Q: What is the target, and where does the binder sit?

A: It is a bacterial protein containing a restriction system Mrr-like N-terminal domain, and the sequence may cover just one domain. The binder, a nanobody, is modelled against a patch of helices and neighbouring loops. All structures and binding outcomes here are computed, not measured.

Q: Here are the sequences, numbered sequentially rather than by an antibody scheme.

Target: MTIPDYQTLMLPVLAIAAEGETRVPLVADKIANMVGLTEEEREQMLPSGKQRLLHNRIHWAKFYMTKAGLIKSPKRGLFIATDAGRTLLAKQPTSIDVELLKSYPTFVEFYGAASSGALSIETP

Starting nanobody: QLQLVESGGGLVQAGGSMRLSCAASGSTNFFGDGWHRQAPGKQRELVAAIIVDRIFYDDSVKGRFTISRDNTKNTVYLQMNSLKVEDTAVYYCARLVLGRGIQRYWGQGTQVTVSS

Modelled complex:
Amino acid sequence: MTIPDYQTLMLPVLAIAAEGETRVPLVADKIANMVGLTEEEREQMLPSGKQRLLHNRIHWAKFYMTKAGLIKSPKRGLFIATDAGRTLLAKQPTSIDVELLKSYPTFVEFYGAASSGALSIETP
Amino acid sequence: QLQLVESGGGLVQAGGSMRLSCAASGSTNFFGDGWHRQAPGKQRELVAAIIVDRIFYDDSVKGRFTISRDNTKNTVYLQMNSLKVEDTAVYYCARLVLGRGIQRYWGQGTQVTVSS
Repeated sequence: MTIPDYQTLMLPVLAIAAEGETRVPLVADKIANMVGLTEEEREQMLPSGKQRLLHNRIHWAKFYMTKAGLIKSPKRGLFIATDAGRTLLAKQPTSIDVELLKSYPTFVEFYGAASSGALSIETP
Repeated sequence: QLQLVESGGGLVQAGGSMRLSCAASGSTNFFGDGWHRQAPGKQRELVAAIIVDRIFYDDSVKGRFTISRDNTKNTVYLQMNSLKVEDTAVYYCARLVLGRGIQRYWGQGTQVTVSS
């Protein structure tokens, strides 16, 4: 089992989104190649059976970075890095995780509500 | 398992050029390559990187240094032109591997000395 968790995926997802407008399926293909996933691993499903694990984790990485203002969606189904996202990449972090995202005020506001149970959030 | 071996360093006069190579061996799943340097008494700093398909340069080397990759040789290069004495350092290549987590692997380094 080698599919990265959603926090590990934040940096590569942001890097791909900084190249231009993209979509989750395109990002999943690129990441699957980067990790060297087998066909069986690419098709691995969530326990619910409703979504591929890789796609789900990319959606969570994108969602958290959107809450931090690092990614935006100019149209339904499309996303791209913001200026803040490109600025973070230029600092060349080794990884992006929830602790790093807490340095962004919009993320802290979202995460405080989520931690208090005001939002029902399930991550893989 | 993954080994990174730098080569191409040495002594060069200011204004000269030098090309560093970093040969990677071992089967790896990666998404980034980079060059870092450490001058005497200073912290190691990023010089250039390729992350996915996006290239980054430190401001001090923009326009003088070029990073590139040859996938057929699994080798990353740093072309250094218009060298300055301030570029004197040990140069390290690094590779970011995406697996269960992100890991950065380092080469052993190669000395670059720029004389006036």

What does I102->P + R104->L do in the binder's CDR3?

A: I102 rests on target T8 and L11, while R104 grazes T94. Predicted binding is far weaker, and no reliable pose emerges. Proline may distort the loop, but the swaps are not separated.

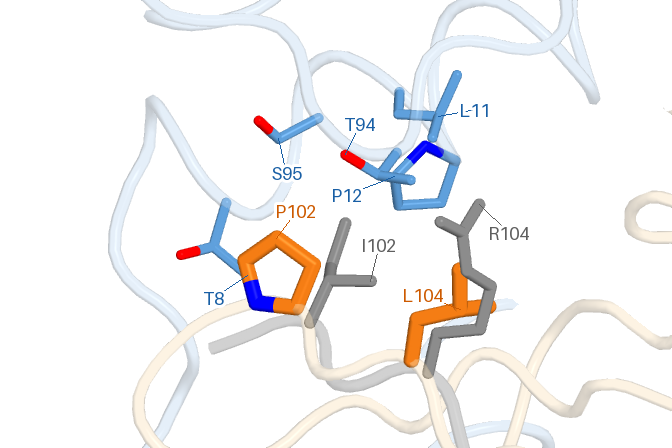
Binder I102->P + R104->L near target T8, L11 and T94, with old side chains gray, new ones orange and target residues blue. Here and below, any dashes link polar atoms that lie close in one sampled model; a bond that most other predictions lack is treated as absent in the text.

Q: And F31->V, in CDR1?

A: F31 covers a hydrophobic patch, target L11, P12 and M34. Predicted affinity is far lower than at the start, with no dependable placement. Valine is probably too short to fill the space.

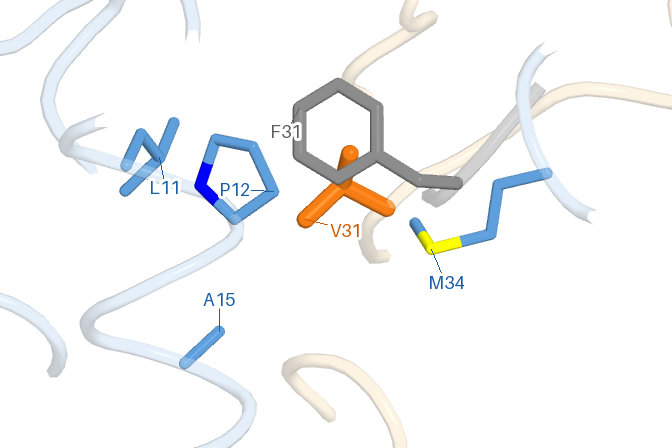
Binder F31->V near target L11, P12 and M34.

Q: What about F31->L + F56->V?

A: F31 covers that patch, and F56 in CDR2 lies against target L89 and A90. The pair is computed to be unfavorable, so the start remains the running best. The pose is uncertain; shrinking both residues may remove too much packing.

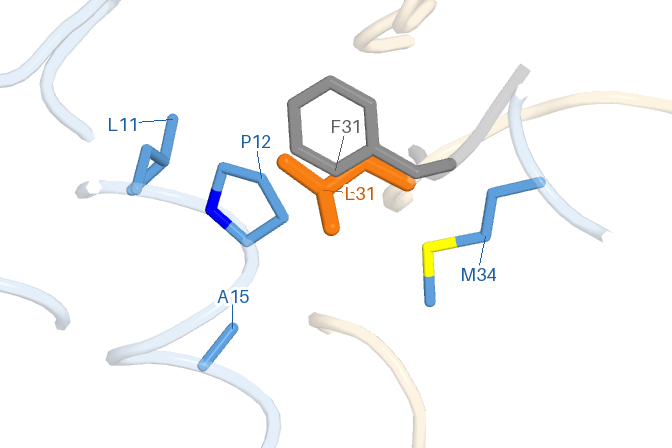
Binder F31->L near target L11, P12 and M34.

Q: How does R54->F fare?

A: R54 in CDR2 hydrogen-bonds to the backbone of target A18. Predicted binding is stronger, making this the running best. F54 settles on target A15, A18 and L89, a nonpolar surface that plausibly suits a ring better than a charge. Binder D53 also trades its backbone bond and like-charge proximity to target E19 for a salt bridge with target K30.

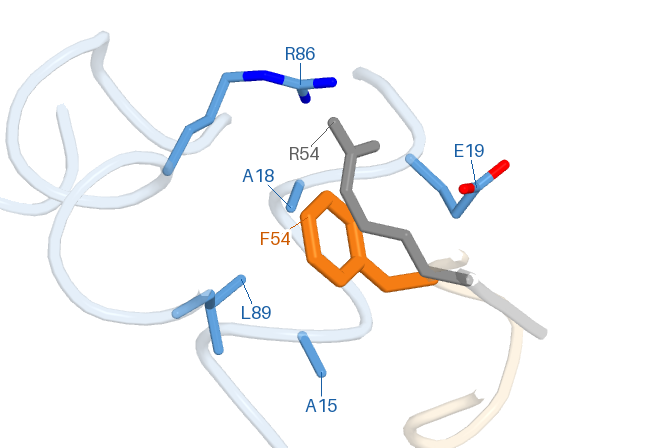
Binder R54->F near target A15, A18 and L89.

Q: With F54 carried forward, what of I102->N + R104->L?

A: I102 now touches target T8, L11, T94 and S95, and R104 bonds to the backbone of target Q92. Predicted affinity is lower. Both replacements only skim the surface, so lost packing, the lost bond or both could be responsible.

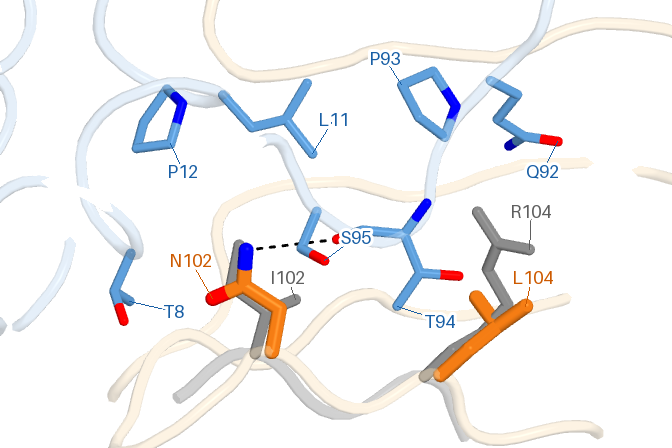
Binder I102->N + R104->L near target T8, L11, Q92 and T94.

Q: What happens with F30->R + F31->L?

A: F30 just brushes target M34, while F31 sits on L11, P12 and M34. The variant is computed to be favorable and becomes the running best. The new residues meet the same partners, so the contacts do not explain the gain, and neither swap can be credited alone.

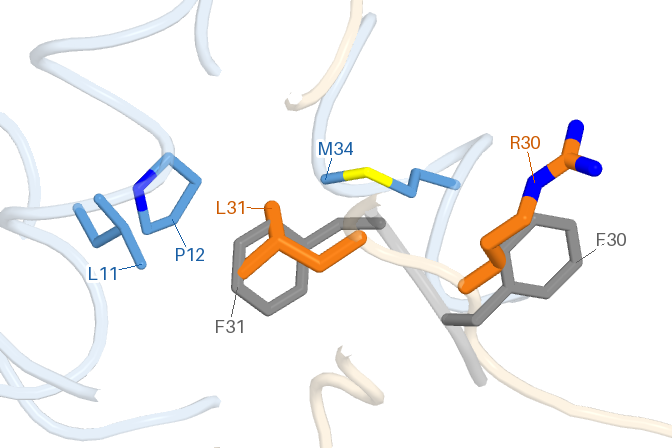
Binder F30->R + F31->L near target L11, P12 and M34.

Q: From there, R30->F + R104->L?

A: Binder R30 grazes target M34, and R104 hydrogen-bonds to the backbone and side chain of target Q92. Predicted binding is far weaker. F30 still hardly meets M34, and L104 only brushes target T94. Leucine's side chain cannot hydrogen-bond, which likely contributes.

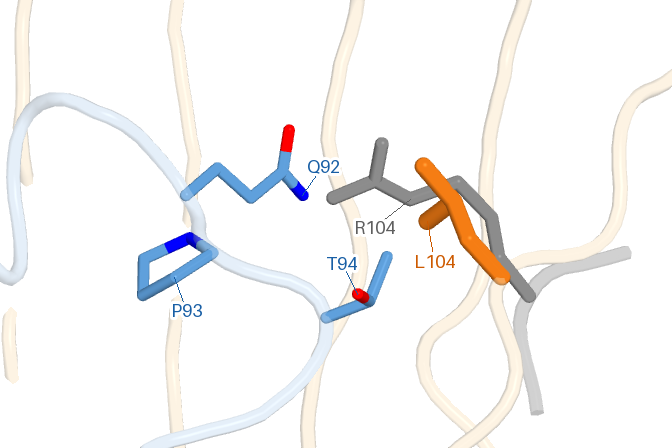
Binder R104->L near target Q92, P93 and T94.

Q: And R30->L + R104->Y?

A: Again, R30 skims target M34 and R104 holds Q92. Predicted affinity comes out lower. L30 stays peripheral, while Y104 bonds to target Q92 and leans on T94 but lacks the backbone bond. Tyrosine may be only a partial substitute for arginine.

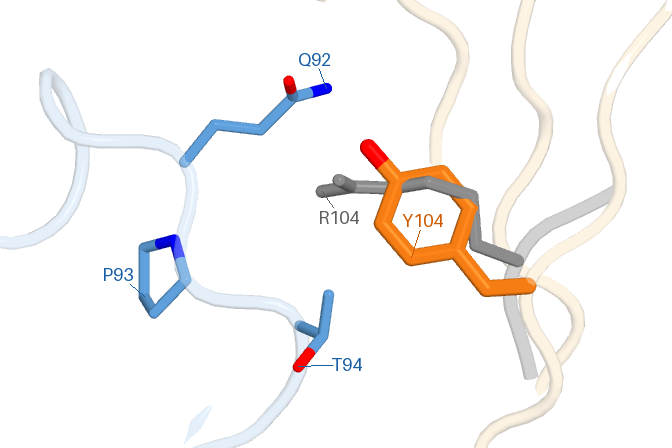
Binder R104->Y near target Q92, P93 and T94.

Q: What does V52->M + F54->L do in CDR2?

A: V52 nestles against target A15, I16 and M34, and F54 now against A18, R86 and L89. The combination is computed to be unfavorable. M52 keeps valine's partners, L54 shifts to target A15, A18 and E19, and the salt bridge to target K30 disappears. The loop may be seated less well.

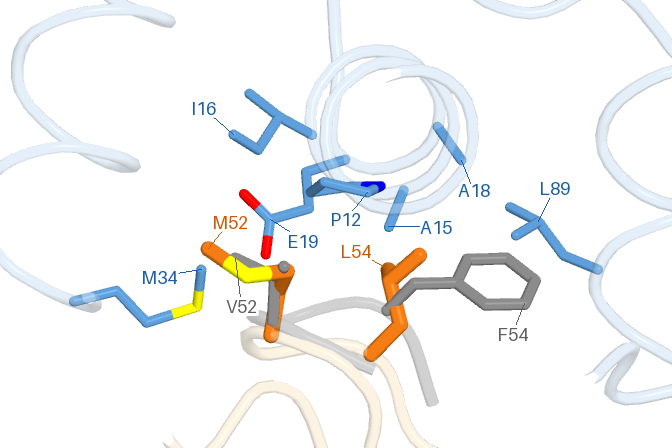
Binder V52->M + F54->L near target A15, I16, A18 and M34.

Q: How about D53->N + G99->P?

A: D53 touches target E19 and pairs with target K30; G99 lightly meets target M1 and P4. Predicted binding is far weaker, without a trustworthy pose. Removing the charge or stiffening CDR3 with proline could each be the cause.

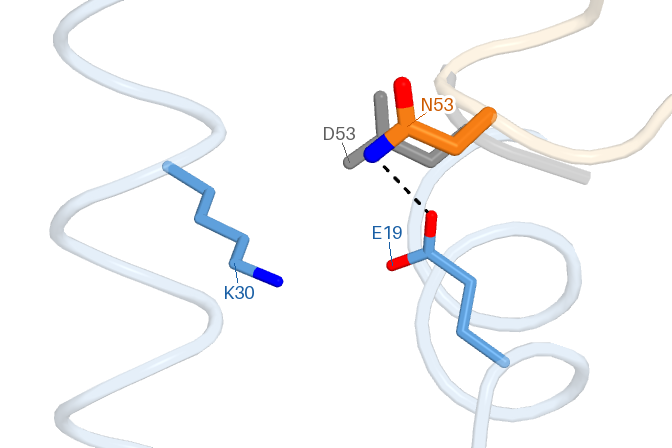
Binder D53->N near target E19 and K30.

Q: What about R104->Y alone?

A: R104 bonds to target Q92 at both backbone and side chain. The swap lowers predicted affinity. Y104 rests on target T94 without those bonds, suggesting that ring packing does not repay the loss of arginine's polar contacts.

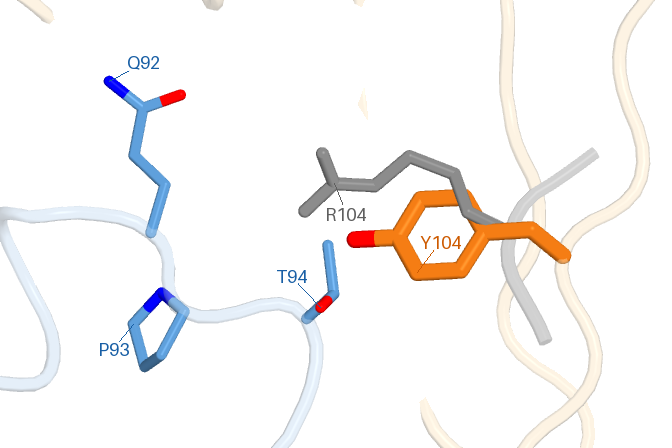
Binder R104->Y beside target Q92, P93 and T94.

Q: And R100->K + G101->D?

A: R100 skims target T2, P4 and T8, and G101 skims T8. Predicted binding is about unchanged, so the running best stands. K100 lies against target T2, while D101 scarcely reaches T8. Neither seems to add or remove an important interaction.

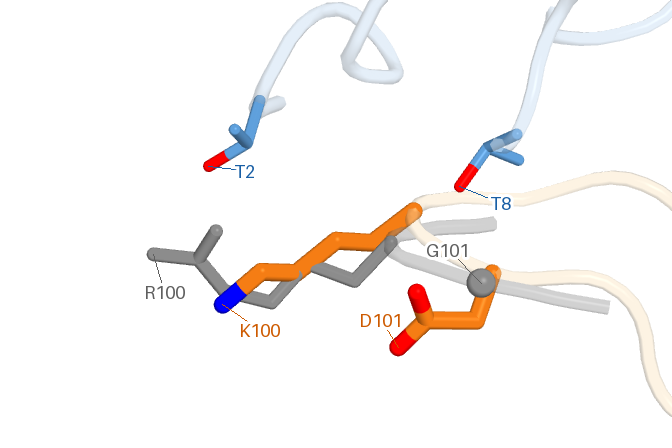
Binder R100->K + G101->D near target T2 and T8.

Q: What comes of L31->F + V52->F?

A: L31 contacts target L11, P12 and M34, and V52 contacts A15, I16 and M34. Predicted affinity is far lower. Both rings keep those partners, and F52 adds target P12, so lost contacts are not the explanation. Two rings sharing P12 and M34 may crowd each other.

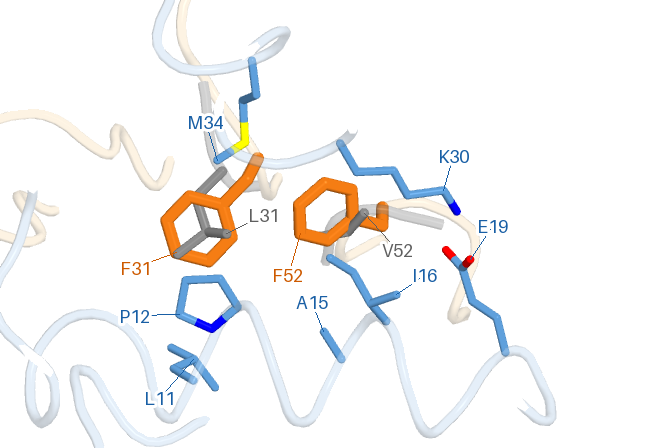
Binder L31->F + V52->F near target L11, P12, I16 and M34.

Q: How does F54->V + F56->N compare?

A: F54 lies on target A18, R86 and L89, and F56 on A90. Predicted affinity is about level, and the variant is not kept. V54 makes only glancing contact, and N56 meets target A90 and Q92. Links to target K30 and Q92 from other residues vanish, while binder N29 bonds to target V35's backbone, so gains and losses may cancel.

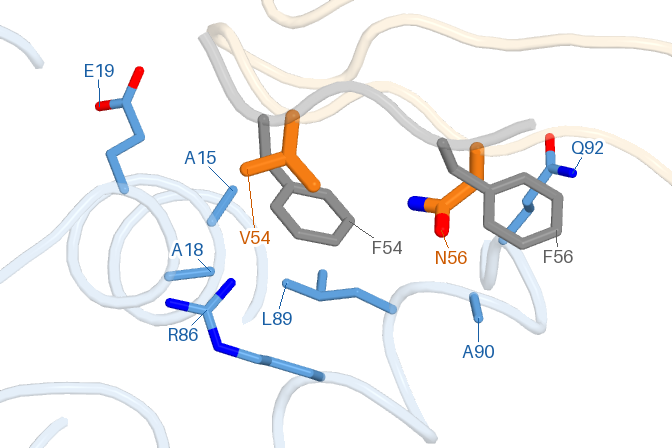
Binder F54->V + F56->N near target A18, L89, A90 and Q92.

Q: And F54->L by itself?

A: F54 again starts on target A18, R86 and L89. Predicted binding is much the same, and F54 stays. L54 moves to target E19 while binder F56 picks up L89, perhaps compensating. This points to methionine as the likelier problem in V52->M + F54->L.

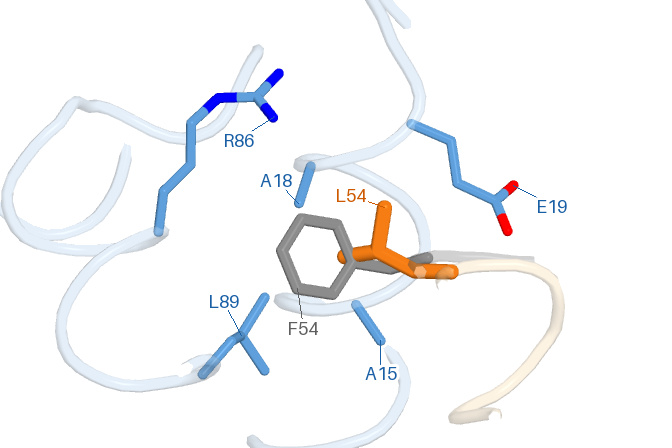
Binder F54->L near target A18, E19 and L89.

Q: What about F56->N + G101->K?

A: F56 rests on target A90, and G101 barely reaches T8. Predicted binding is stronger, giving a new running best. N56 stays on A90 and hydrogen-bonds to its backbone, while K101 forms a salt bridge with target D5. These polar matches plausibly outweigh losing the target K30 bridge and binder R104's bond to the Q92 side chain, though neither swap is isolated.

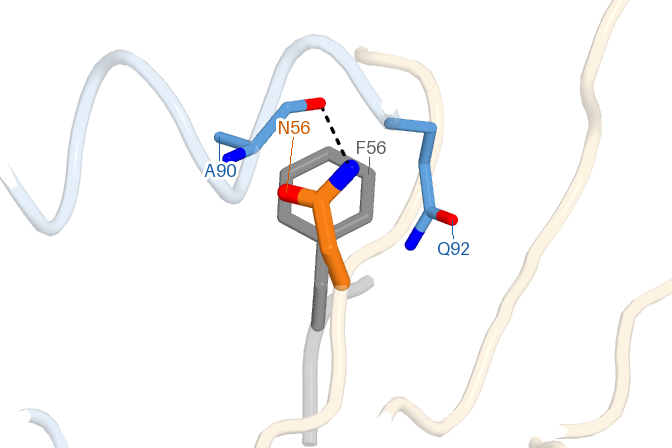
Binder F56->N near target A90 and Q92.

Q: On that design, what does I51->L do?

A: I51 in CDR2 touches target L11 and A15. Predicted affinity is essentially unchanged, so I51 is retained. L51 meets the same residues, probably because it is similar in size and hydrophobicity.

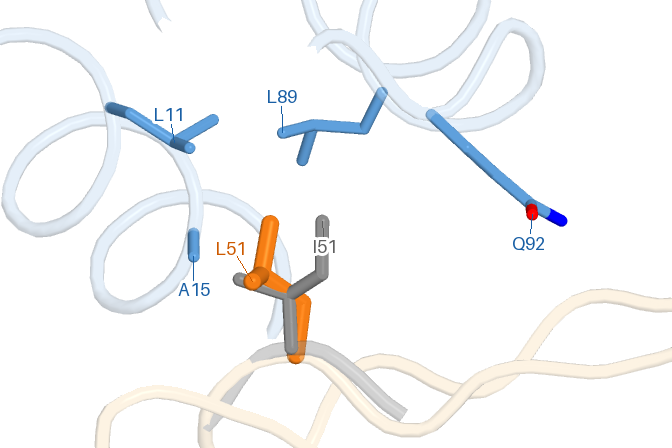
Binder I51->L near target L11 and A15.

Q: Which design is best overall?

A: The one carrying F30->R + F31->L + R54->F + F56->N + G101->K. Its predicted binding is far stronger than the start's, and its interface is modelled with confidence.

Final nanobody: QLQLVESGGGLVQAGGSMRLSCAASGSTNRLGDGWHRQAPGKQRELVAAIIVDFINYDDSVKGRFTISRDNTKNTVYLQMNSLKVEDTAVYYCARLVLGRKIQRYWGQGTQVTVSS

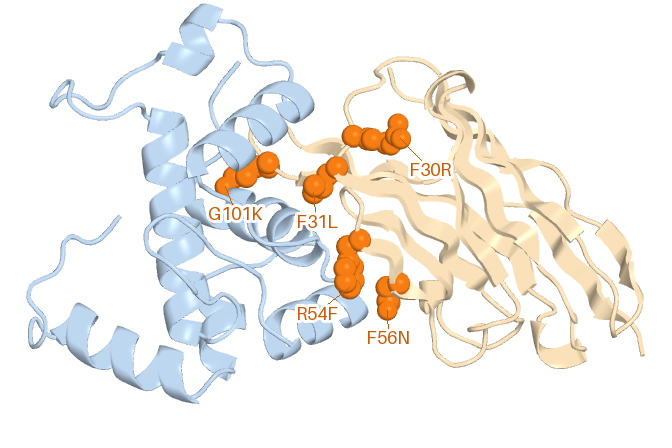
The whole final complex, with the target pale blue, the binder pale orange and side chains that differ from the start as orange spheres.

Q: So what does this target want from a binder?

A: The predictions favor a hydrophobic centre with well-matched side chains. Binder L31, I51, V52, L98 and I102 together cover target T8, L11, P12, A15, I16, M34 and V35. Binder position 54 favors a nonpolar residue over arginine, with phenylalanine and leucine about equal.

Around that centre, they favor polar partners: binder N56 for the backbone of target A90, K101 for target D5, and arginine at 104, which bonds to target Q92 in several variants. Binder R30 belongs to a favorable pair, but its role is unexplained.

They disfavor valine at binder position 31 and tyrosine at 104. On the less certain evidence of paired swaps, they also argue against larger residues at 52, asparagine at 53 or 102, leucine at 104, and proline at 99 or 102.